Researcher: The target is the flagellar basal-body rod protein FlgF from Gammaproteobacteria: MNDSTGVAEKTERPLDVAIQGAGYIAVQDKNGNEVYTRNGNIQQDDQGQLTIDGNLVLGDNGPIILPPNAIASFGSDGTLSVTPDDGDVTATMDIDRLKLVDIPVANLAKNPEGMLITADGVPAQRDENIKVSGGFLEGSNVSAVSEMMSSIAMNRQFEAQIKMMKTAEDISDAGNRLLRGS

The starting minibinder is: MTYEEAIRALEALKEEVEAKYPQARIGLVVYYTKKHREDRVFIVLHVRKGDGNTEAFTIRMYFDKESTDEDYERAYRMTREVIEEIIKEVLSQ

Computed backbone of the complex, before any changes:
Amino acid sequence: MNDSTGVAEKTERPLDVAIQGAGYIAVQDKNGNEVYTRNGNIQQDDQGQLTIDGNLVLGDNGPIILPPNAIASFGSDGTLSVTPDDGDVTATMDIDRLKLVDIPVANLAKNPEGMLITADGVPAQRDENIKVSGGFLEGSNVSAVSEMMSSIAMNRQFEAQIKMMKTAEDISDAGNRLLRGS
Amino acid sequence: MTYEEAIRALEALKEEVEAKYPQARIGLVVYYTKKHREDRVFIVLHVRKGDGNTEAFTIRMYFDKESTDEDYERAYRMTREVIEEIIKEVLSQ
């Protein structure tokens, strides 16, 4: 394990974050369990959900979902803000906030999938003192290929169109599984 | 209903739903996209299930300069119905 802290590297990807000092980002795995990571390479899926390595990034009320066609940024306290695509920074809105936690080594464990968890099984509490750098990624094995893939993801994010029909489709799928028995 | 009345009705719906269902939280974002010349209303509904997991749902409304008062009212009514149905469905699981 390389435990040397990498230097935060500017990536120009608005959804990249680097934690300053100690701390972790809380995410939700496929089973709904809260797990933790230092990887700040945040992706947006086609439903607008933010993910790290396929796990849902957690905010104030659960998984964070990013509105389409808006310019996203992270403030130093993990606040996720969007600016309208006309670039008017005075219309910037805070929409959610990363759940940033500090877990003492004595309560830090790994699950069978290799993700960090609390040893006592109690979800870690938000630590208001943890700071991040938006548009940076903790310097490790960032490569030219990684930078290229990050740029492609950002372009796809801006082109994504999410419509009312997609939300109705999600509801129809859920309802069909439980209500279609008619 | 006018566009502004629909936005206020959605704000009131958020308060009503959160008061009625302690397991539900609504995020409401209203913005304009220059790329499509549309006013957009983005709603995130989080519903905490009995197993402790939280599901997230979105409702997205797109309005342009051809949108009418009837369109705004229909969008509001549909959103209310959909939110109520989702919450009841998730909580019955």

Modeller: All structures and binding effects here are computed, and only experiments could confirm them.

Researcher: The binder's loop residue His36 just grazes target Asn69. Does H36D weaken binding?

Modeller: Yes, it is predicted to. The variant has no reliable pose, so the cause is uncertain, though a negative charge may be unwelcome here.

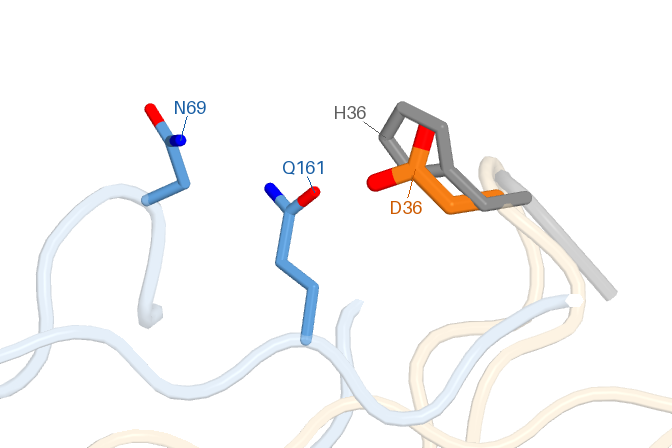
H36D with target Asn69 and Gln161, showing the old side chain in gray, the new one in orange and target residues in blue. Each close-up shows one of several predicted models, with close polar atoms joined by dashes; only those that persist from model to model count as bonds in the text.

Researcher: Arg40, on the binder's second strand, hydrogen-bonds to target Asn69. Would R40K bind more weakly than the starting design, or more strongly?

Modeller: More weakly, the prediction suggests. Its placement is uncertain, but the shorter lysine may lose that bond and offer nothing in exchange.

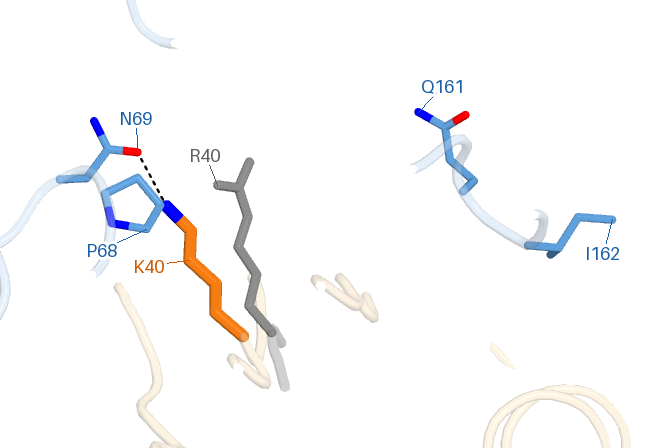
R40K with target Pro68, Asn69, Gln161 and Ile162.

Researcher: Binder Asp51 sits in a loop with no lasting target contact. Is binding preserved with D51P?

Modeller: Preserved and improved, as modelled, so this becomes the working design. Pro51 rests against target Pro123, the pose changes, and binder Thr54 gains a backbone hydrogen bond to target Gln28. Proline may help by stiffening the loop and adding nonpolar surface.

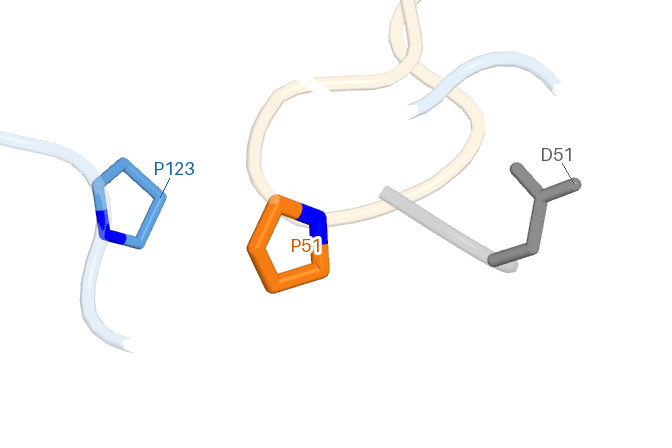
D51P with target Pro123, the old binder overlaid on the new pose.

Researcher: Val29, on the binder's first strand, lies against target Met93 and Ile95. Would V29H bind less well than the working design?

Modeller: No, it is expected to bind better, and it is kept. Histidine touches the same pair, while the binder moves and its Tyr31 loses a hydrogen bond to the backbone of target Pro68. The ring may cover that pair more fully than valine does.

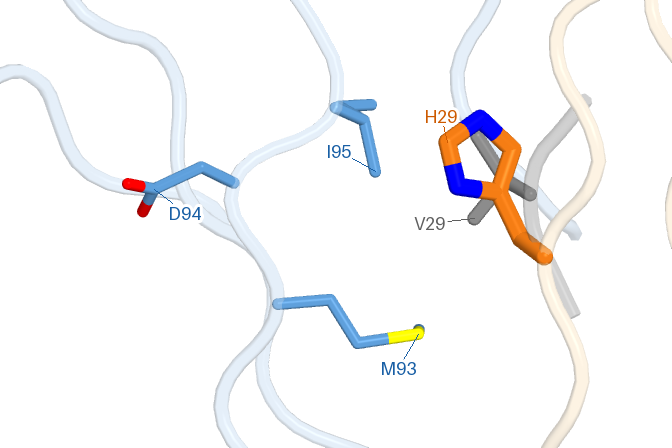
V29H with target Met93, Asp94 and Ile95.

Researcher: Val44, on the binder's second strand, contacts target Ile65. Does V44E weaken binding?

Modeller: Yes, the predicted loss is large, so valine stays. No dependable pose emerges. Pressing a charged carboxylate against isoleucine would probably strip it of water without providing a polar partner.

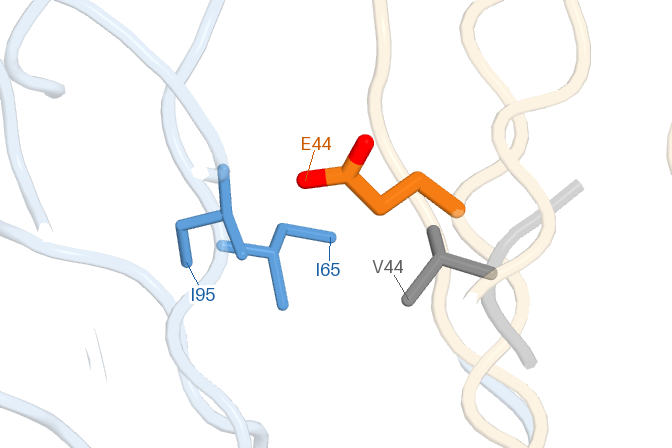
V44E with target Ile65 and Ile95.

Researcher: Val82, in the binder's second helix, has no regular target contact. Would V82T bind more weakly or more strongly?

Modeller: More strongly, by the prediction, and it joins the working design. Threonine has no regular target partner either, so the contacts don't explain the gain.

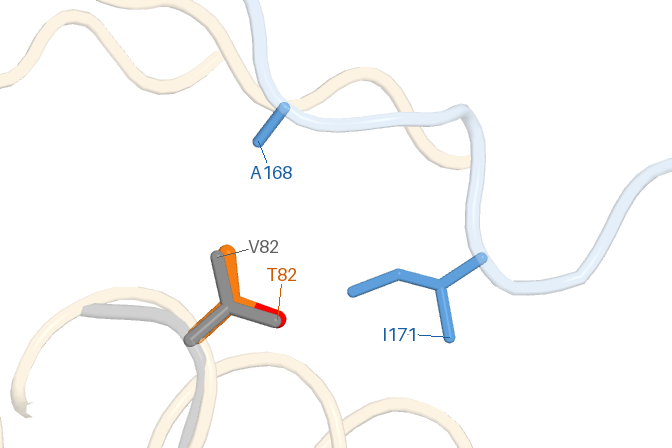
V82T with target Ala168 and Ile171.

Researcher: Ile86, in the same helix, also lacks a consistent target partner. Is binding preserved with I86L?

Modeller: Yes, predicted binding is essentially preserved, and isoleucine stays. In an altered pose, Leu86 meets target Phe158, while binder Ile59 and Phe63 reach target Ile162 and Met164, respectively. Extra hydrophobic contacts need not bring a net benefit.

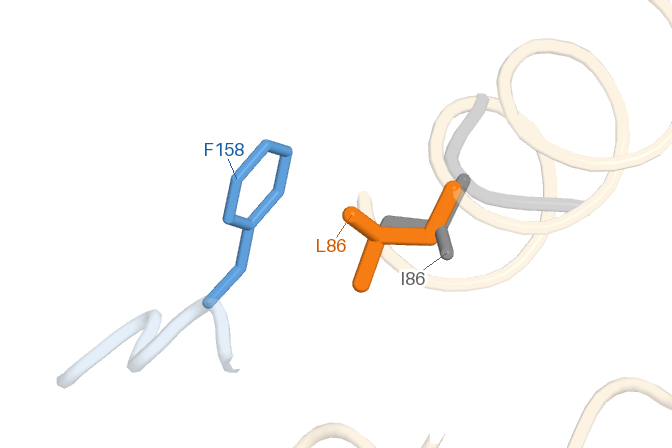
I86L with target Phe158, the old binder overlaid on the new pose.

Researcher: Binder His36 now brushes target Asp85, and Tyr62, on the binder's third strand, brushes target Pro68. Would H36E+Y62F bind less well?

Modeller: Yes, less well as computed, so neither is kept. The binder repositions, with Glu36 near target Asp85 and Phe62 making no stable contact. Repulsion between the acids would fit H36D too, but this step cannot separate the two mutations.

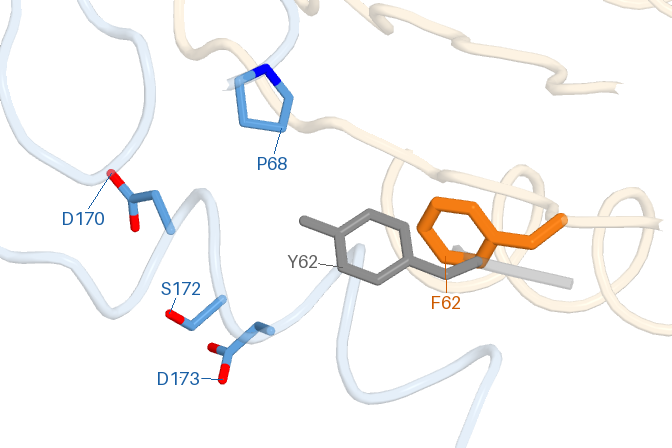
Y62F with target Pro68, Asp170, Ser172 and Asp173.

Researcher: The binder's loop residue Asp64 has no persistent target contact. Does D64P weaken binding?

Modeller: No, predicted binding looks unaffected, and aspartate stays. As the pose adjusts, Pro64 touches target Met164, but binder Phe42 leaves target Pro68. The gain and loss may cancel.

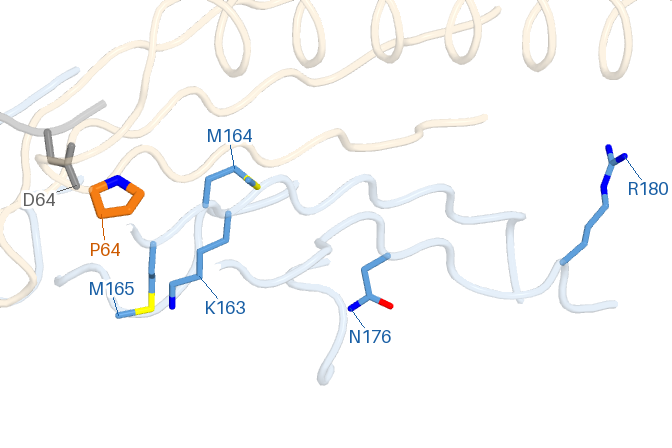
D64P with target Lys163, Met164, Met165, Asn176 and Arg180.

Researcher: Thr58, on the binder's third strand, leans on target Ile65. Would T58P bind more weakly or more strongly?

Modeller: More strongly, in the model, and it is carried forward. Proline keeps the Ile65 contact in a shifted pose. It often disrupts strands, but here its nonpolar ring may suit isoleucine better than threonine's hydroxyl does.

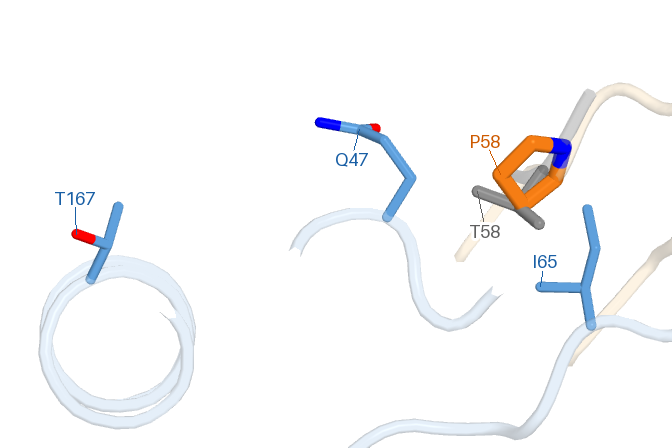
T58P with target Gln47, Ile65 and Thr167.

Researcher: Ala75, in the binder's second helix, makes no sustained target contact. Is binding preserved with A75M?

Modeller: Yes, it is computed to be about the same, so alanine remains. The pose changes, but even the longer methionine finds no lasting partner on the target.

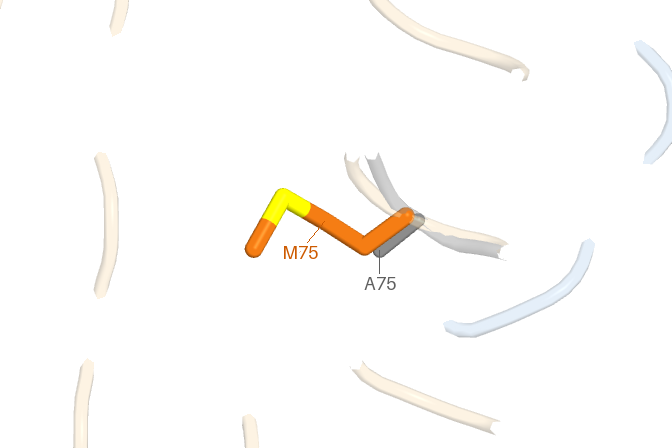
A75M with the old binder overlaid on the new pose and no target residue near enough to draw.

Researcher: His46, on the binder's second strand, contacts target Asn61 and Gly62 and hydrogen-bonds to the backbone of target Pro63. Binder Ser67, in a loop, has no settled contact. Would H46R+S67N bind less well?

Modeller: Yes, it is expected to, and both are dropped. Arg46 retains those interactions and adds a salt bridge to target Asp96, while Asn67 stays unengaged. The contacts don't account for the loss, and neither mutation can be singled out.

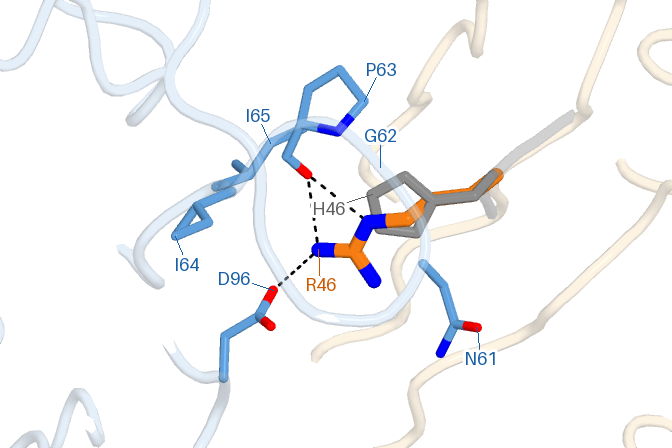
H46R with target Asn61, Gly62, Pro63 and Asp96, the old binder overlaid on the new pose.

Researcher: Asp71, in the binder's second helix, has no stable target partner. Does D71H weaken binding?

Modeller: Yes, according to the prediction, so aspartate is retained. Histidine reaches target Leu178 as the binder moves. That contact doesn't explain the decline, though the new pose may fit less well overall.

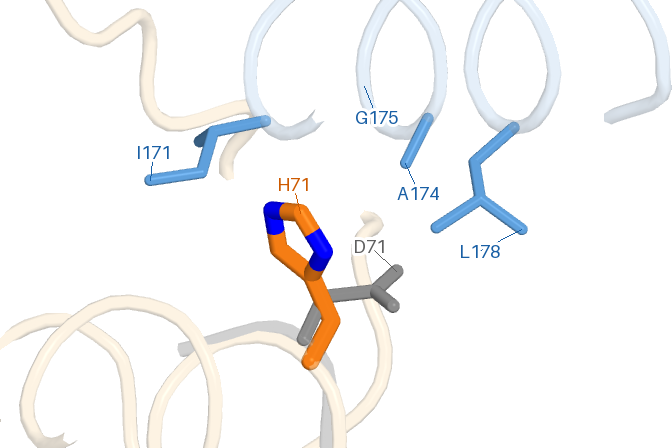
D71H with target Ile171, Ala174, Gly175 and Leu178, the old binder overlaid on the new pose.

Researcher: In the working design, His36 now lacks any firm contact, and Arg40 only skims target Pro68 and Asn69. Would H36R+R40I bind more weakly or more strongly?

Modeller: More strongly, as predicted, and both are kept. Arg36 touches target Asn69 and forms a salt bridge with Asp85, while Ile40 settles against target Pro68 and Asn69. In the new pose, binder Tyr31 regains its hydrogen bond to the Pro68 backbone, and binder Tyr62 contacts that proline. Complementary charge would fit the losses with acids at position 36, but better packing may also contribute, so the credit goes to the pair.

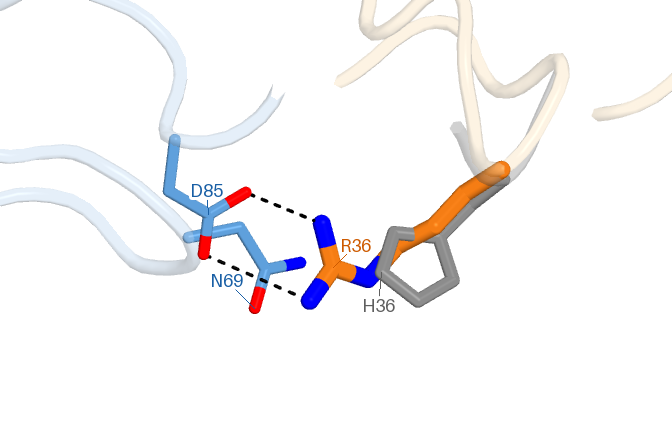
H36R with target Asn69 and Asp85, the old binder overlaid on the new pose.

Researcher: The binder's loop residue Glu66 doesn't consistently touch the target. Is binding preserved with E66L?

Modeller: No, predicted binding is greatly reduced, and glutamate stays. Leucine finds no target partner either, but the pose changes. Binder Tyr31 and Lys34 gain contacts with target Pro84 and Asp88, respectively, while binder Ile40 and Tyr62 both lose target Pro68. The harm may therefore be indirect, through disturbed packing around that proline.

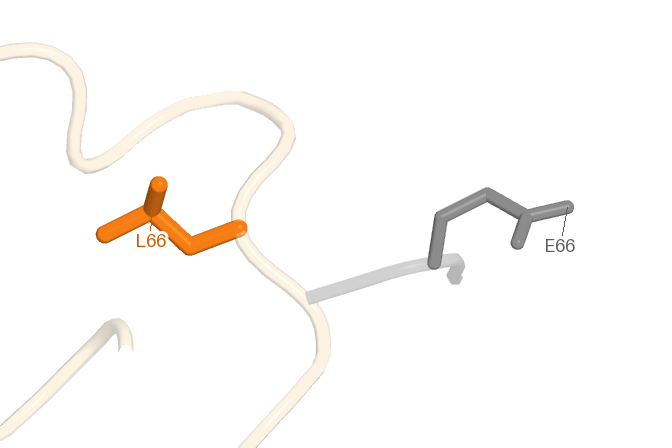
E66L with the old binder overlaid on the new pose and no target residue near enough to draw.

Researcher: Which design ranks highest overall?

Modeller: The one carrying V29H+H36R+R40I+D51P+T58P+V82T, predicted to bind far better than the start, with a confidently modelled interface: MTYEEAIRALEALKEEVEAKYPQARIGLHVYYTKKRREDIVFIVLHVRKGPGNTEAFPIRMYFDKESTDEDYERAYRMTRETIEEIIKEVLSQ

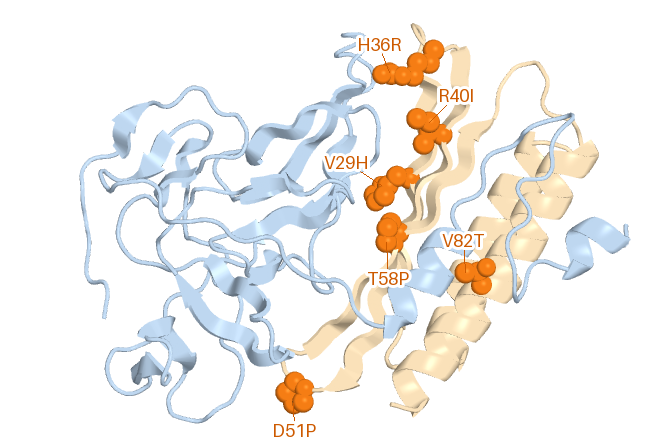
The whole final complex, with the target pale blue, the binder pale orange and side chains that differ from the start as orange spheres.

Researcher: What does this target want from a binder?

Modeller: The predictions favor nonpolar side chains on the binder's strands over the target stretch from Ile65 to Pro68: Ile40, Phe42, Val44, Ala56 and Pro58, supported by the rings of Tyr31 and Tyr62. Binder His29 covers target Met93 and Ile95, and binder His46 hydrogen-bonds to the backbone of target Pro63. In the binder's loops, they favor Pro51 against target Pro123 and, together with Ile40, a positive Arg36 beside target Asp85. Binder Thr82 is preferred for reasons the contacts leave open.

On the binder, they argue most strongly against glutamate at 44 and leucine at 66, and also against an acid at 36, lysine at 40, histidine at 71 and H46R+S67N. Added contacts alone do not ensure better predicted binding, and residues that never steadily touch the target can still matter.